Scientist: The target is an iron-containing alcohol dehydrogenase from Lachnospiraceae: MGYSLSVLTNRNQGIKAPIASESFYPQYAIVDPTLTWSMPADLTASAGIDVLSHAVEGYWSRLHQPICDVLAVYAAKLVLTNIRTVYKDPNNQAAREKMAAASLIAGLAFGQPKTTASHACSFPLTNLYHIPHGEACGLTLDFFIRLNGTKDFRTRELTSQLGFYDYEQFADAVQRLKRDLHLRTNLTDLHINEEKKEELIRLSHHANLKNNPVEVTDEDLRRLYDGLCD

The starting binder is a nanobody: QVQLQESGGGLVQAGGSLRLSCAASGSDLSLYINGWYRQAPGKQRELVAVIIAGLTLYADSVKGRFTISRDNAKNTVYLQMDSLRPEDTAVYYCNAYRGGPKIYNYWGQGTQVTVSS

Predicted structure:
């Protein structure tokens, strides 16, 4: 049994009304009713940034697939346009339905962790410093948007499809989003010394790093962690 | 196991219409992301349309001309193709996909669509 599928089956009746009312965006239509009303707690800042990170990484991953590419753009757009609204007003039903749609897409489409550098870096951050998973992925995401954007056509293609002028604007938008959601943007309060920084670099060499479209060197990781820890 | 059977292909003049059907057995299509793909001779298979929980998405090349829909009672996915062009000529494949810790990816045998000028 797929784990996301049992959730859909259990909630089908409770969500039918939102589906009937969702002709609002013909090309983005209809949220599956089994996911919306019972998942507002899963639409926190950390969970939403997690969906965004998985969609972005899934698009630029060396293991990308055409159907997942289309859904990644759509899910990322839903998060970028609705997460602040849900964060400020958890009772906004329209925004919650759109965030629930993004979560449904992530659960059904972004199978087996084909994530890349941001996810690879998240493991030591979560394991050593107890940063929640989605927040840890988001912490490094804007760095890898910039790194991949310099050399990877798919990263630039994603940027354009999301409505940004270039990858720097996209990276800046992600950084602003983290601040608006009161998510961590650096590691300076943890007082990570050079020895601990080298440990983060070493442990970031997770298998998922190989899925990144641009080779990630120790120099790149050092630059990342220098920027976060200073 | 999900089995998918496409039908409704054929020969049609440019500007004409066809409706493709994809009947499923062995599982409920609503549990999957359903898609239509096409493959022209010598080309790679490309995604044309997707339906997931009532959400529909289209390739730019067919947007406004093609409509994907699903009839849950008949466990069937449709592709309505209007204003057909010669470049729409291809074998069309129905797909049922679900990702997660385990991937489920089922394909039909395909149905030929030929659009003459």
């Amino acid at each position: 049994m797929g784990y996301s599928l049992s959730v859909l089956t259990n909630r089908n009746q409770g969500i039918k009304a939102p589906i009937a009312s969702e002709s609002f965006y013909p090309q983005y239509a209809i949220v599956d009713p089994t996911l919306t009303w019972s998942m507002p707690a899963d639409l926190t800042a950390s969970a939403g940034i997690d969906v965004l990170s998985h969609a972005v990484e899934g698009y630029w991953s060396r293991l990308h697939q055409p159907i997942c590419d289309v859904l990644a753009v759509y899910a990322a757009k839903l998060v970028l346009t609705n997460i602040r609204t849900v964060y400020k007003d958890p009772n906004n039903q329209a925004a919650r339905e759109k965030m629930a749609a993004a979560s449904l897409i992530a659960g059904l489409a972004f199978g087996q962790p084909k994530t890349t550098a941001s996810h690879a870096c998240s493991f030591p951050l979560t394991n050593l410093y107890h940063i929640p998973h989605g927040e840890a992925c988001g912490l490094t995401l804007d760095f890898f948007i910039r790194l991949n954007g310099t050399k990877d056509f798919r990263t630039r293609e994603l940027t354009s499809q999301l409505g940004f002028y270039d990858y720097e604007q996209f990276a800046d938008a992600v950084q602003r989003l983290k601040r608006d959601l009161h998510l961590r943007t650096n590691l300076t309060d943890l007082h990570i010394n050079e020895e601990k920084k080298e440990e983060l670099i070493r442990l970031s060499h997770h298998a998922n790093l190989k899925n990144n479209p641009v080779e990630v060197t120790d120099e790149d990781l050092r630059r990342l962690y220098d920027g976060l820890c200073d | 196991q999900v089995q998918l059977q496409e039908s409704g292909g054929g020969l049609v003049q440019a500007g004409g219409s066809l409706r493709l059907s994809c009947a499923a057995s062995g599982s409920d299509l609503s549990l999957y992301i359903n898609g239509w793909y096409r493959q022209a001779p010598g080309k790679q298979r490309e995604l044309v349309a997707v339906i997931i929980a009532g959400l529909t998405l289209y390739a730019d090349s067919v947007k406004g001309r093609f409509t994907i829909s699903r009839d849950n009672a008949k466990n069937t996915v449709y592709l309505q193709m209007d204003s057909l062009r010669p470049e729409d000529t291809a074998v069309y494949y129905c797909n049922a996909y679900r990702g997660g810790p385990k991937i489920y990816n089922y394909w039909g045998q395909g149905t030929q669509v030929t659009v003459s000028s």

Where do they meet?

Colleague: On a largely hydrophobic, helical patch of the target, bordered by loops. Numbering sequentially along each chain, binder I33 in CDR1 rests on target I67, L71, L108 and A109, and framework L47 on target V70. In CDR2, V50, I52 and L57 meet target I67, L71 and Y74, respectively. In CDR3, Y97 lies against target I67 and C68, and G99 makes a backbone hydrogen bond with target L108. All structures and binding effects here are computed, and none is measured.

Scientist: The first step is I52→V in CDR2. True or false: it is predicted to bind less well than the starting design.

Colleague: False; predicted binding is far better. Isoleucine packs against target L71, whereas valine, one carbon shorter, only brushes L71, I105 and L108. Lighter contact doesn't by itself explain the gain, though the smaller side chain may let the binder settle more comfortably. V52 is carried forward.

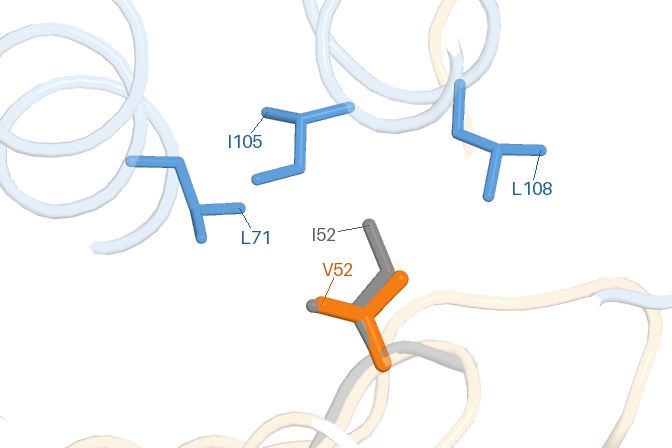
I52→V near target L71, I105 and L108, with the old binder overlaid on the new pose, the old side chain gray, the new one orange and target residues blue. Here and below, any dashes link polar atoms that lie close in one sampled model; the text follows the consensus of the predictions, so the two can differ.

Scientist: Does R98→L in CDR3 gain or lose affinity against the best design so far?

Colleague: It gains predicted affinity. Arginine only grazes target L108, while leucine packs against both L108 and F24. These nonpolar side chains probably suit a compact hydrocarbon better than a long, charged one. L98 joins V52.

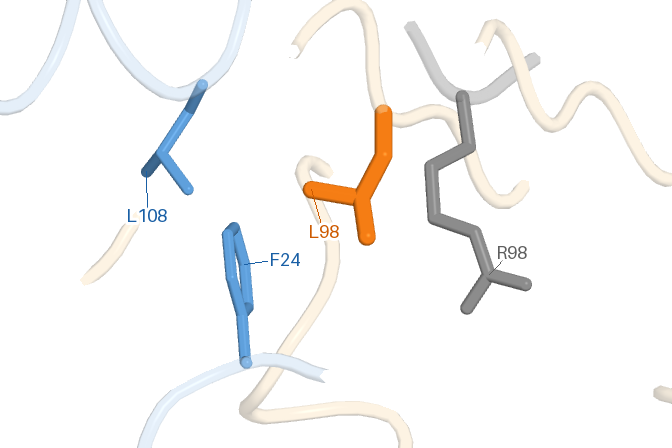
R98→L with target F24 and L108.

Scientist: What does Y97→W, next door, do to affinity?

Colleague: It sharply reduces it in the prediction. In the best design so far, tyrosine lies against target Q65, I67 and C68 and hydrogen-bonds to K114. With tryptophan, the binder can't be placed reliably. The larger ring may not fit, and it lacks tyrosine's hydroxyl. Y97 stays.

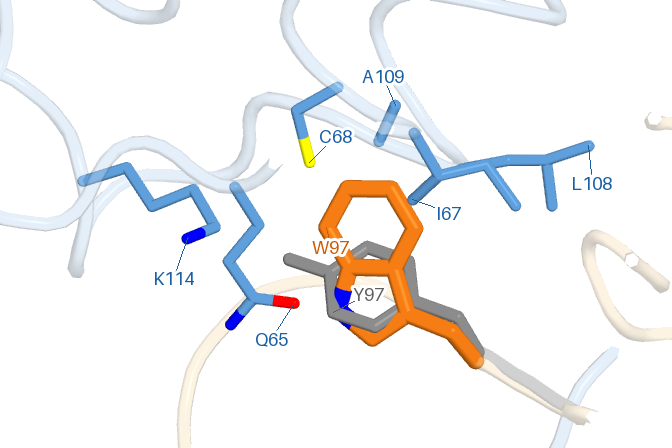
Y97→W overlaid on the earlier pose, near target Q65, I67, C68 and K114.

Scientist: True or false: G100→A, also in CDR3, weakens modelled binding.

Colleague: True, and greatly. Glycine skims target G107, L108, G111, Q112 and P113, and the alanine variant has no dependable pose. Perhaps there is no room for a methyl group, or the loop needs backbone angles that glycine adopts most easily. G100 remains.

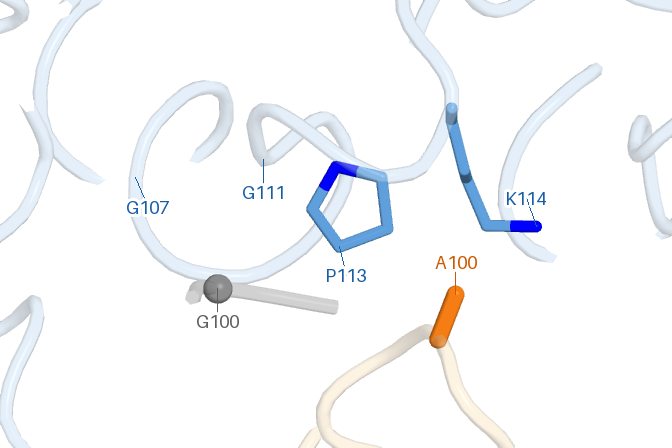
G100→A overlaid on the earlier pose, near target G107, G111 and P113.

Scientist: Is affinity gained or lost with its neighbour, G99→Y?

Colleague: Much is lost, as computed. The glycine's backbone hydrogen-bonds to the backbone of target L108 and G111, while tyrosine leaves the binder's position uncertain. Such bonds need the chains close together, which a bulky ring plausibly prevents. G99 is kept.

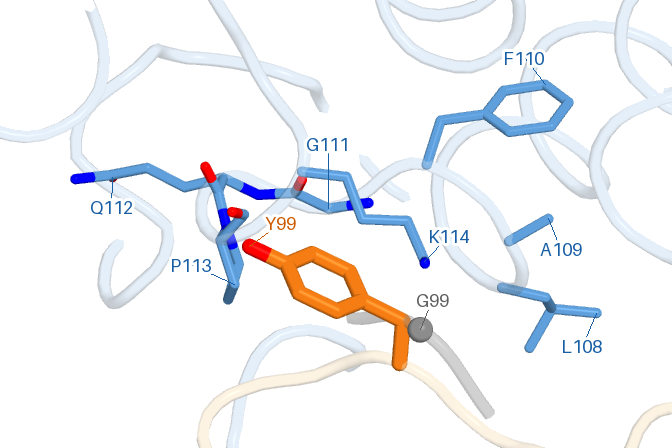
G99→Y overlaid on the earlier pose, beside the target stretch from L108 to K114.

Scientist: How does A53→G in CDR2 affect affinity?

Colleague: Predicted affinity falls steeply. Alanine lightly touches target L104, and glycine instead grazes target I15. Binder L98 picks up target P26, and binder Y104 hydrogen-bonds to the backbone of target F24, but binder L47 and I103 lose target P66 and P113, respectively. Glycine may loosen CDR2, with effects across the interface. A53 stays.

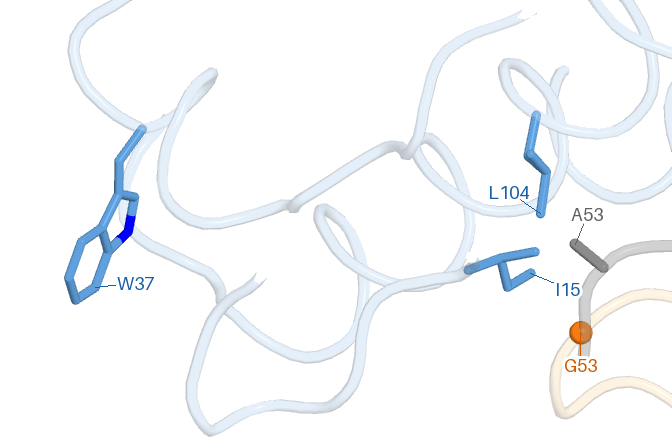
A53→G with target I15, W37 and L104.

Scientist: True or false: with Y32→L in CDR1, the binder is expected to bind less well.

Colleague: True, far less well. Neither side chain keeps a steady contact with the target. Elsewhere, binder Y97 loses target Q65, and binder I103 trades target P113 for Q112. Those changes hardly explain so large a drop; the tyrosine might support the binder's own loops. It is retained.

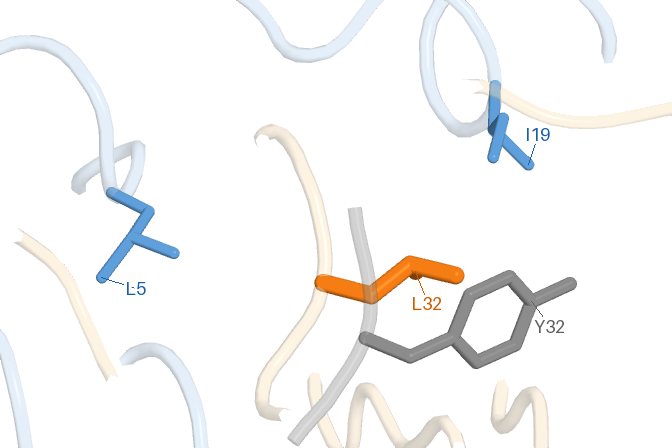
Y32→L with target L5 and I19.

Scientist: Does the adjacent replacement, I33→K, gain or lose affinity?

Colleague: It loses heavily in the prediction. Isoleucine nestles among target I67, L71, L108 and A109, and with lysine no credible pose emerges. Burying a charge among those nonpolar residues would mean stripping away its water with little in return, which is the likely problem. I33 stays.

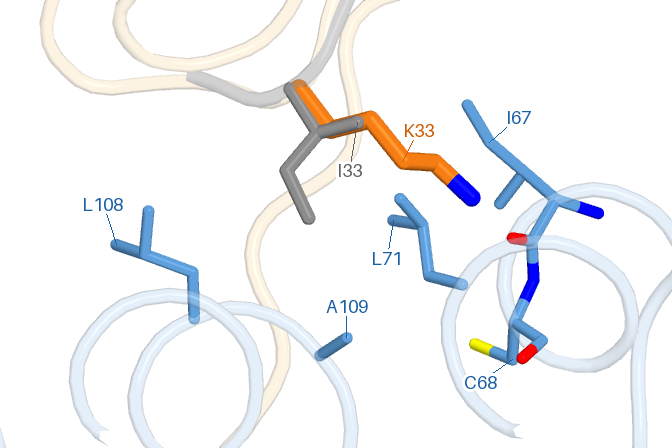
I33→K overlaid on the earlier pose, among target I67, L71, L108 and A109.

Scientist: And what does the binder's Y104→F, in CDR3, do?

Colleague: It greatly reduces predicted affinity. Only a hydroxyl is removed, and neither ring contacts the target consistently. Yet the pose moves, with binder L47 leaving target P66 and binder I103 leaving target P113. The hydroxyl may help organize the loop, but the contacts don't establish a cause. The binder keeps Y104.

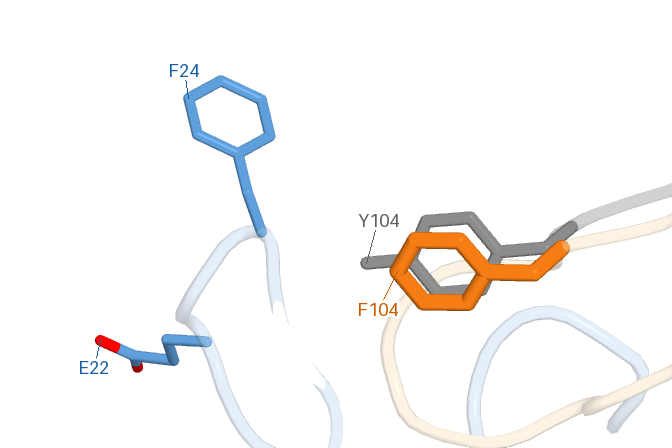
Y104→F with target E22 and F24.

Scientist: True or false: P101→G, in the same loop, lowers computed affinity.

Colleague: True, by a wide margin. Proline rests on target A20, and the glycine variant can't be positioned with confidence. Swapping the most constrained residue for the most flexible removes the ring that makes that contact and probably slackens CDR3. P101 remains.

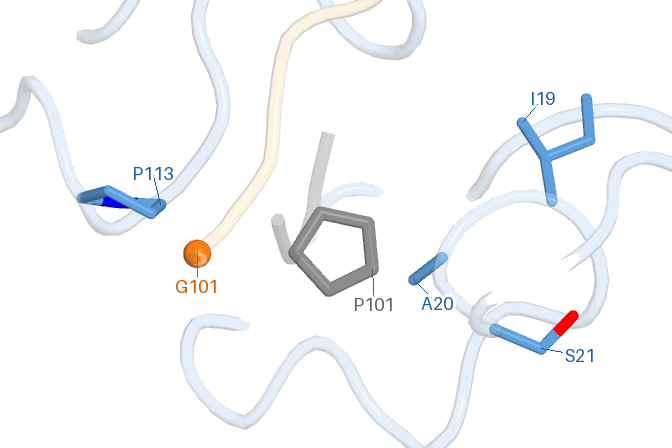
P101→G overlaid on the earlier pose, near target I19, A20, S21 and P113.

Scientist: Back in CDR2, does L55→F gain or lose affinity?

Colleague: It loses a great deal of predicted affinity. Leucine packs against target Y74 and I105. With phenylalanine the binder shifts, and the ring lands on target D32, P33, A100, A101 and L104. Binder V52 gains target L104 and binder W107 gains target I67, but binder I33 comes away from target I67, L71 and A109. The ring seems to find room at the expense of that central packing. L55 stays.

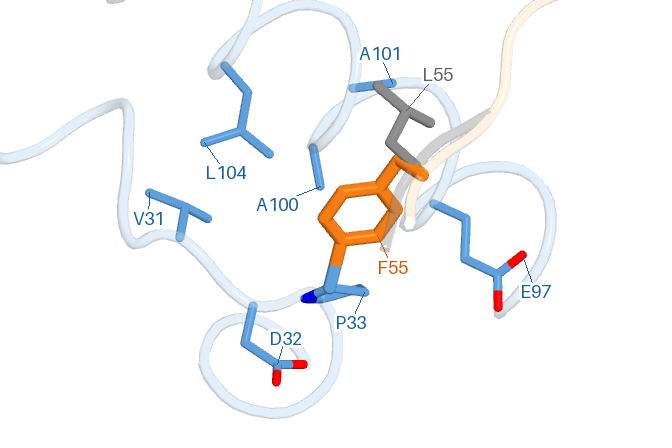
L55→F near target D32, P33, A100, A101 and L104, with the old binder overlaid on the new pose.

Scientist: What does the same replacement nearby, L57→F, do to affinity?

Colleague: It raises it, as modelled. Leucine contacts target V70 and Y74; phenylalanine keeps both and also reaches L71. In addition, binder Y37 now packs against target I67, and binder Y97 hydrogen-bonds to the backbone of target A109. The broad ring probably covers this hydrophobic helix face more fully. F57 is carried forward with V52 and L98.

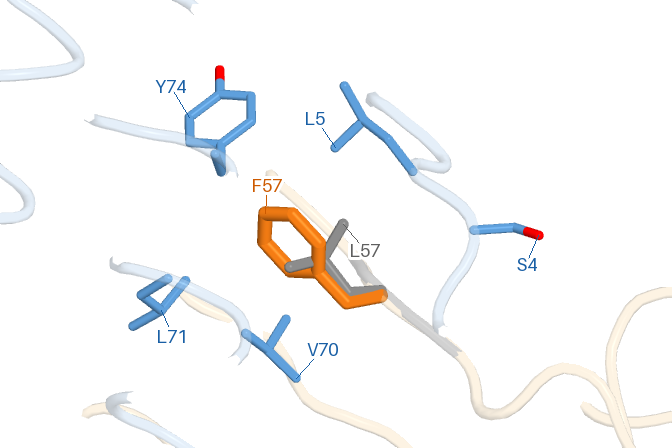
L57→F near target V70, L71 and Y74, with the old binder overlaid on the new pose.

Scientist: True or false: A53→S is predicted to bind less well than the best design so far.

Colleague: False; it is expected to bind about as well. Serine brushes target L104 just as alanine does, although the pose shifts and binder Y97 gains a hydrogen bond to target K114. Taken with the glycine result, this suggests that a small side chain serves better here than none. With no clear gain, A53 stays.

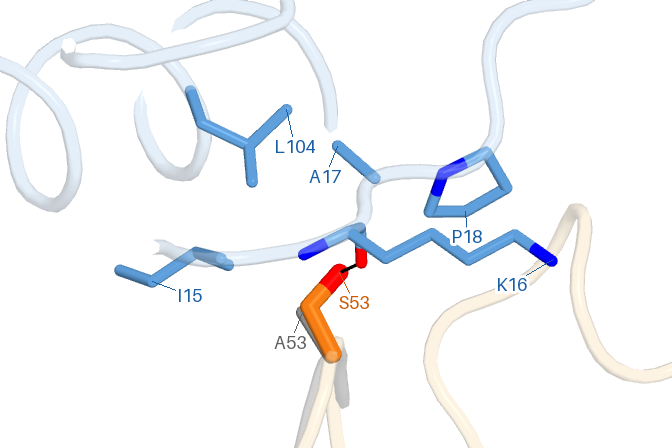
A53→S with target I15, P18 and L104.

Scientist: Does Y97→N in CDR3 gain or lose affinity?

Colleague: The prediction is a large loss. Tyrosine by now packs against target I67, C68, A109 and Q112, besides its hydrogen bond to the A109 backbone. Asparagine yields no trustworthy pose. It can form hydrogen bonds, but is much shorter and has no ring. Since tryptophan also fares poorly, tyrosine's particular shape and hydroxyl appear to matter. Y97 is kept.

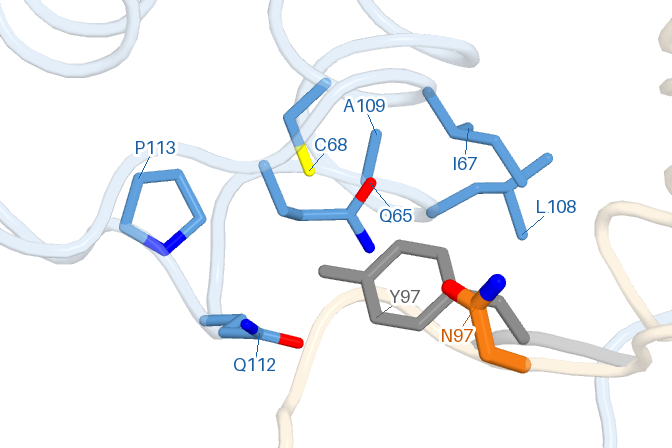
Y97→N overlaid on the earlier pose, near target I67, C68, A109 and Q112.

Scientist: What happens to affinity with Y58→E in CDR2?

Colleague: Predicted affinity is about unchanged. The pose moves, but neither tyrosine nor glutamate holds a contact with the target, so the new charge can presumably stay in water. Y58 remains.

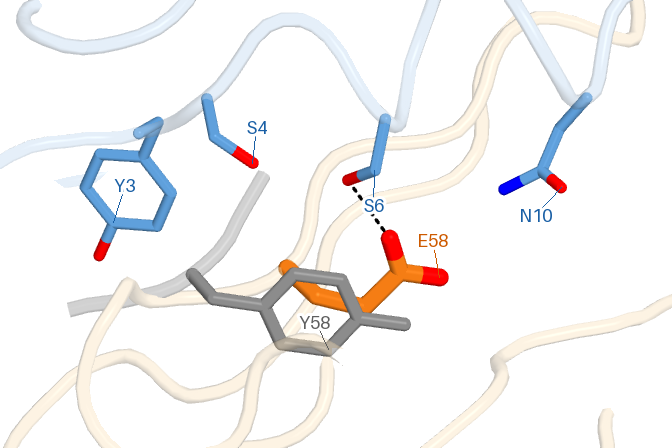
Y58→E with target Y3, S4, S6 and N10.

Scientist: True or false: S30→G in CDR1 weakens predicted binding.

Colleague: False; modelled binding is much the same. Again the pose shifts, and neither residue touches the target steadily. This position seems able to tolerate glycine's flexibility. S30 stays.

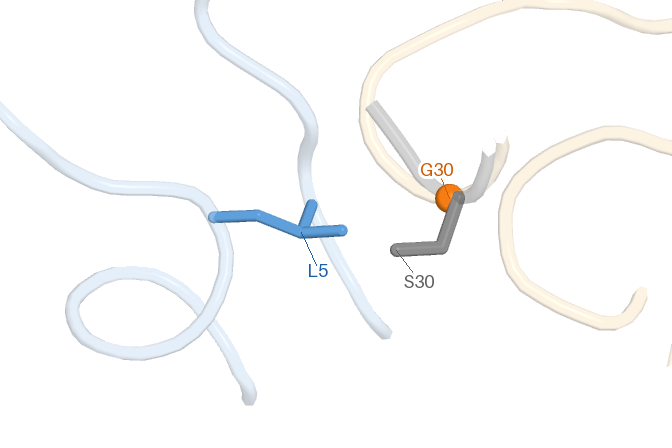
S30→G with target L5, the old binder overlaid on the new pose.

Scientist: Which design is best overall?

Colleague: The one with I52→V, R98→L and L57→F. It is predicted to bind far better than the starting design, with a confidently modelled interface. Its sequence is: QVQLQESGGGLVQAGGSLRLSCAASGSDLSLYINGWYRQAPGKQRELVAVIVAGLTFYADSVKGRFTISRDNAKNTVYLQMDSLRPEDTAVYYCNAYLGGPKIYNYWGQGTQVTVSS

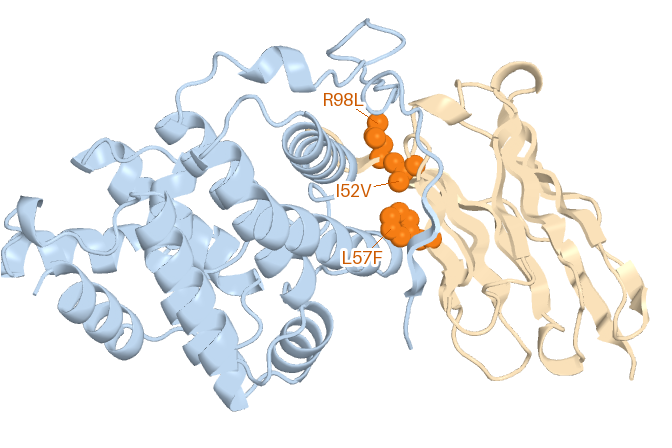
The final complex, with the target pale blue, the binder pale orange and the side chains that differ from the start as orange spheres.

Scientist: So what does this target want from a binder?

Colleague: The predictions favor well-fitted hydrophobic side chains over its helices. Binder I33 covers target I67, L71, L108 and A109, while framework Y37 and L47 cover target P66 and I67. In CDR2, they favor the smaller valine at 52, alanine or serine at 53, leucine at 55 against target Y74, and an aromatic ring at 57 across target V70, L71 and Y74.

In CDR3, they favor tyrosine at 97 for packing and hydrogen bonding, and nonpolar leucine at 98 against target L108. Glycines at 99 and 100 and proline at 101 seem to let the loop lie close, with G99 bonded to the target backbone and I103 resting on target G111 and Q112.

They argue against a charge at binder position 33, extra bulk at 55, 97, 99 or 100, a short polar residue at 97, and glycine at 53 or 101. Nor is a residue free to change just because it lacks steady target contact: the replacements at binder positions 30 and 58 are tolerated, but those at Y32 and Y104 cost much of the predicted affinity.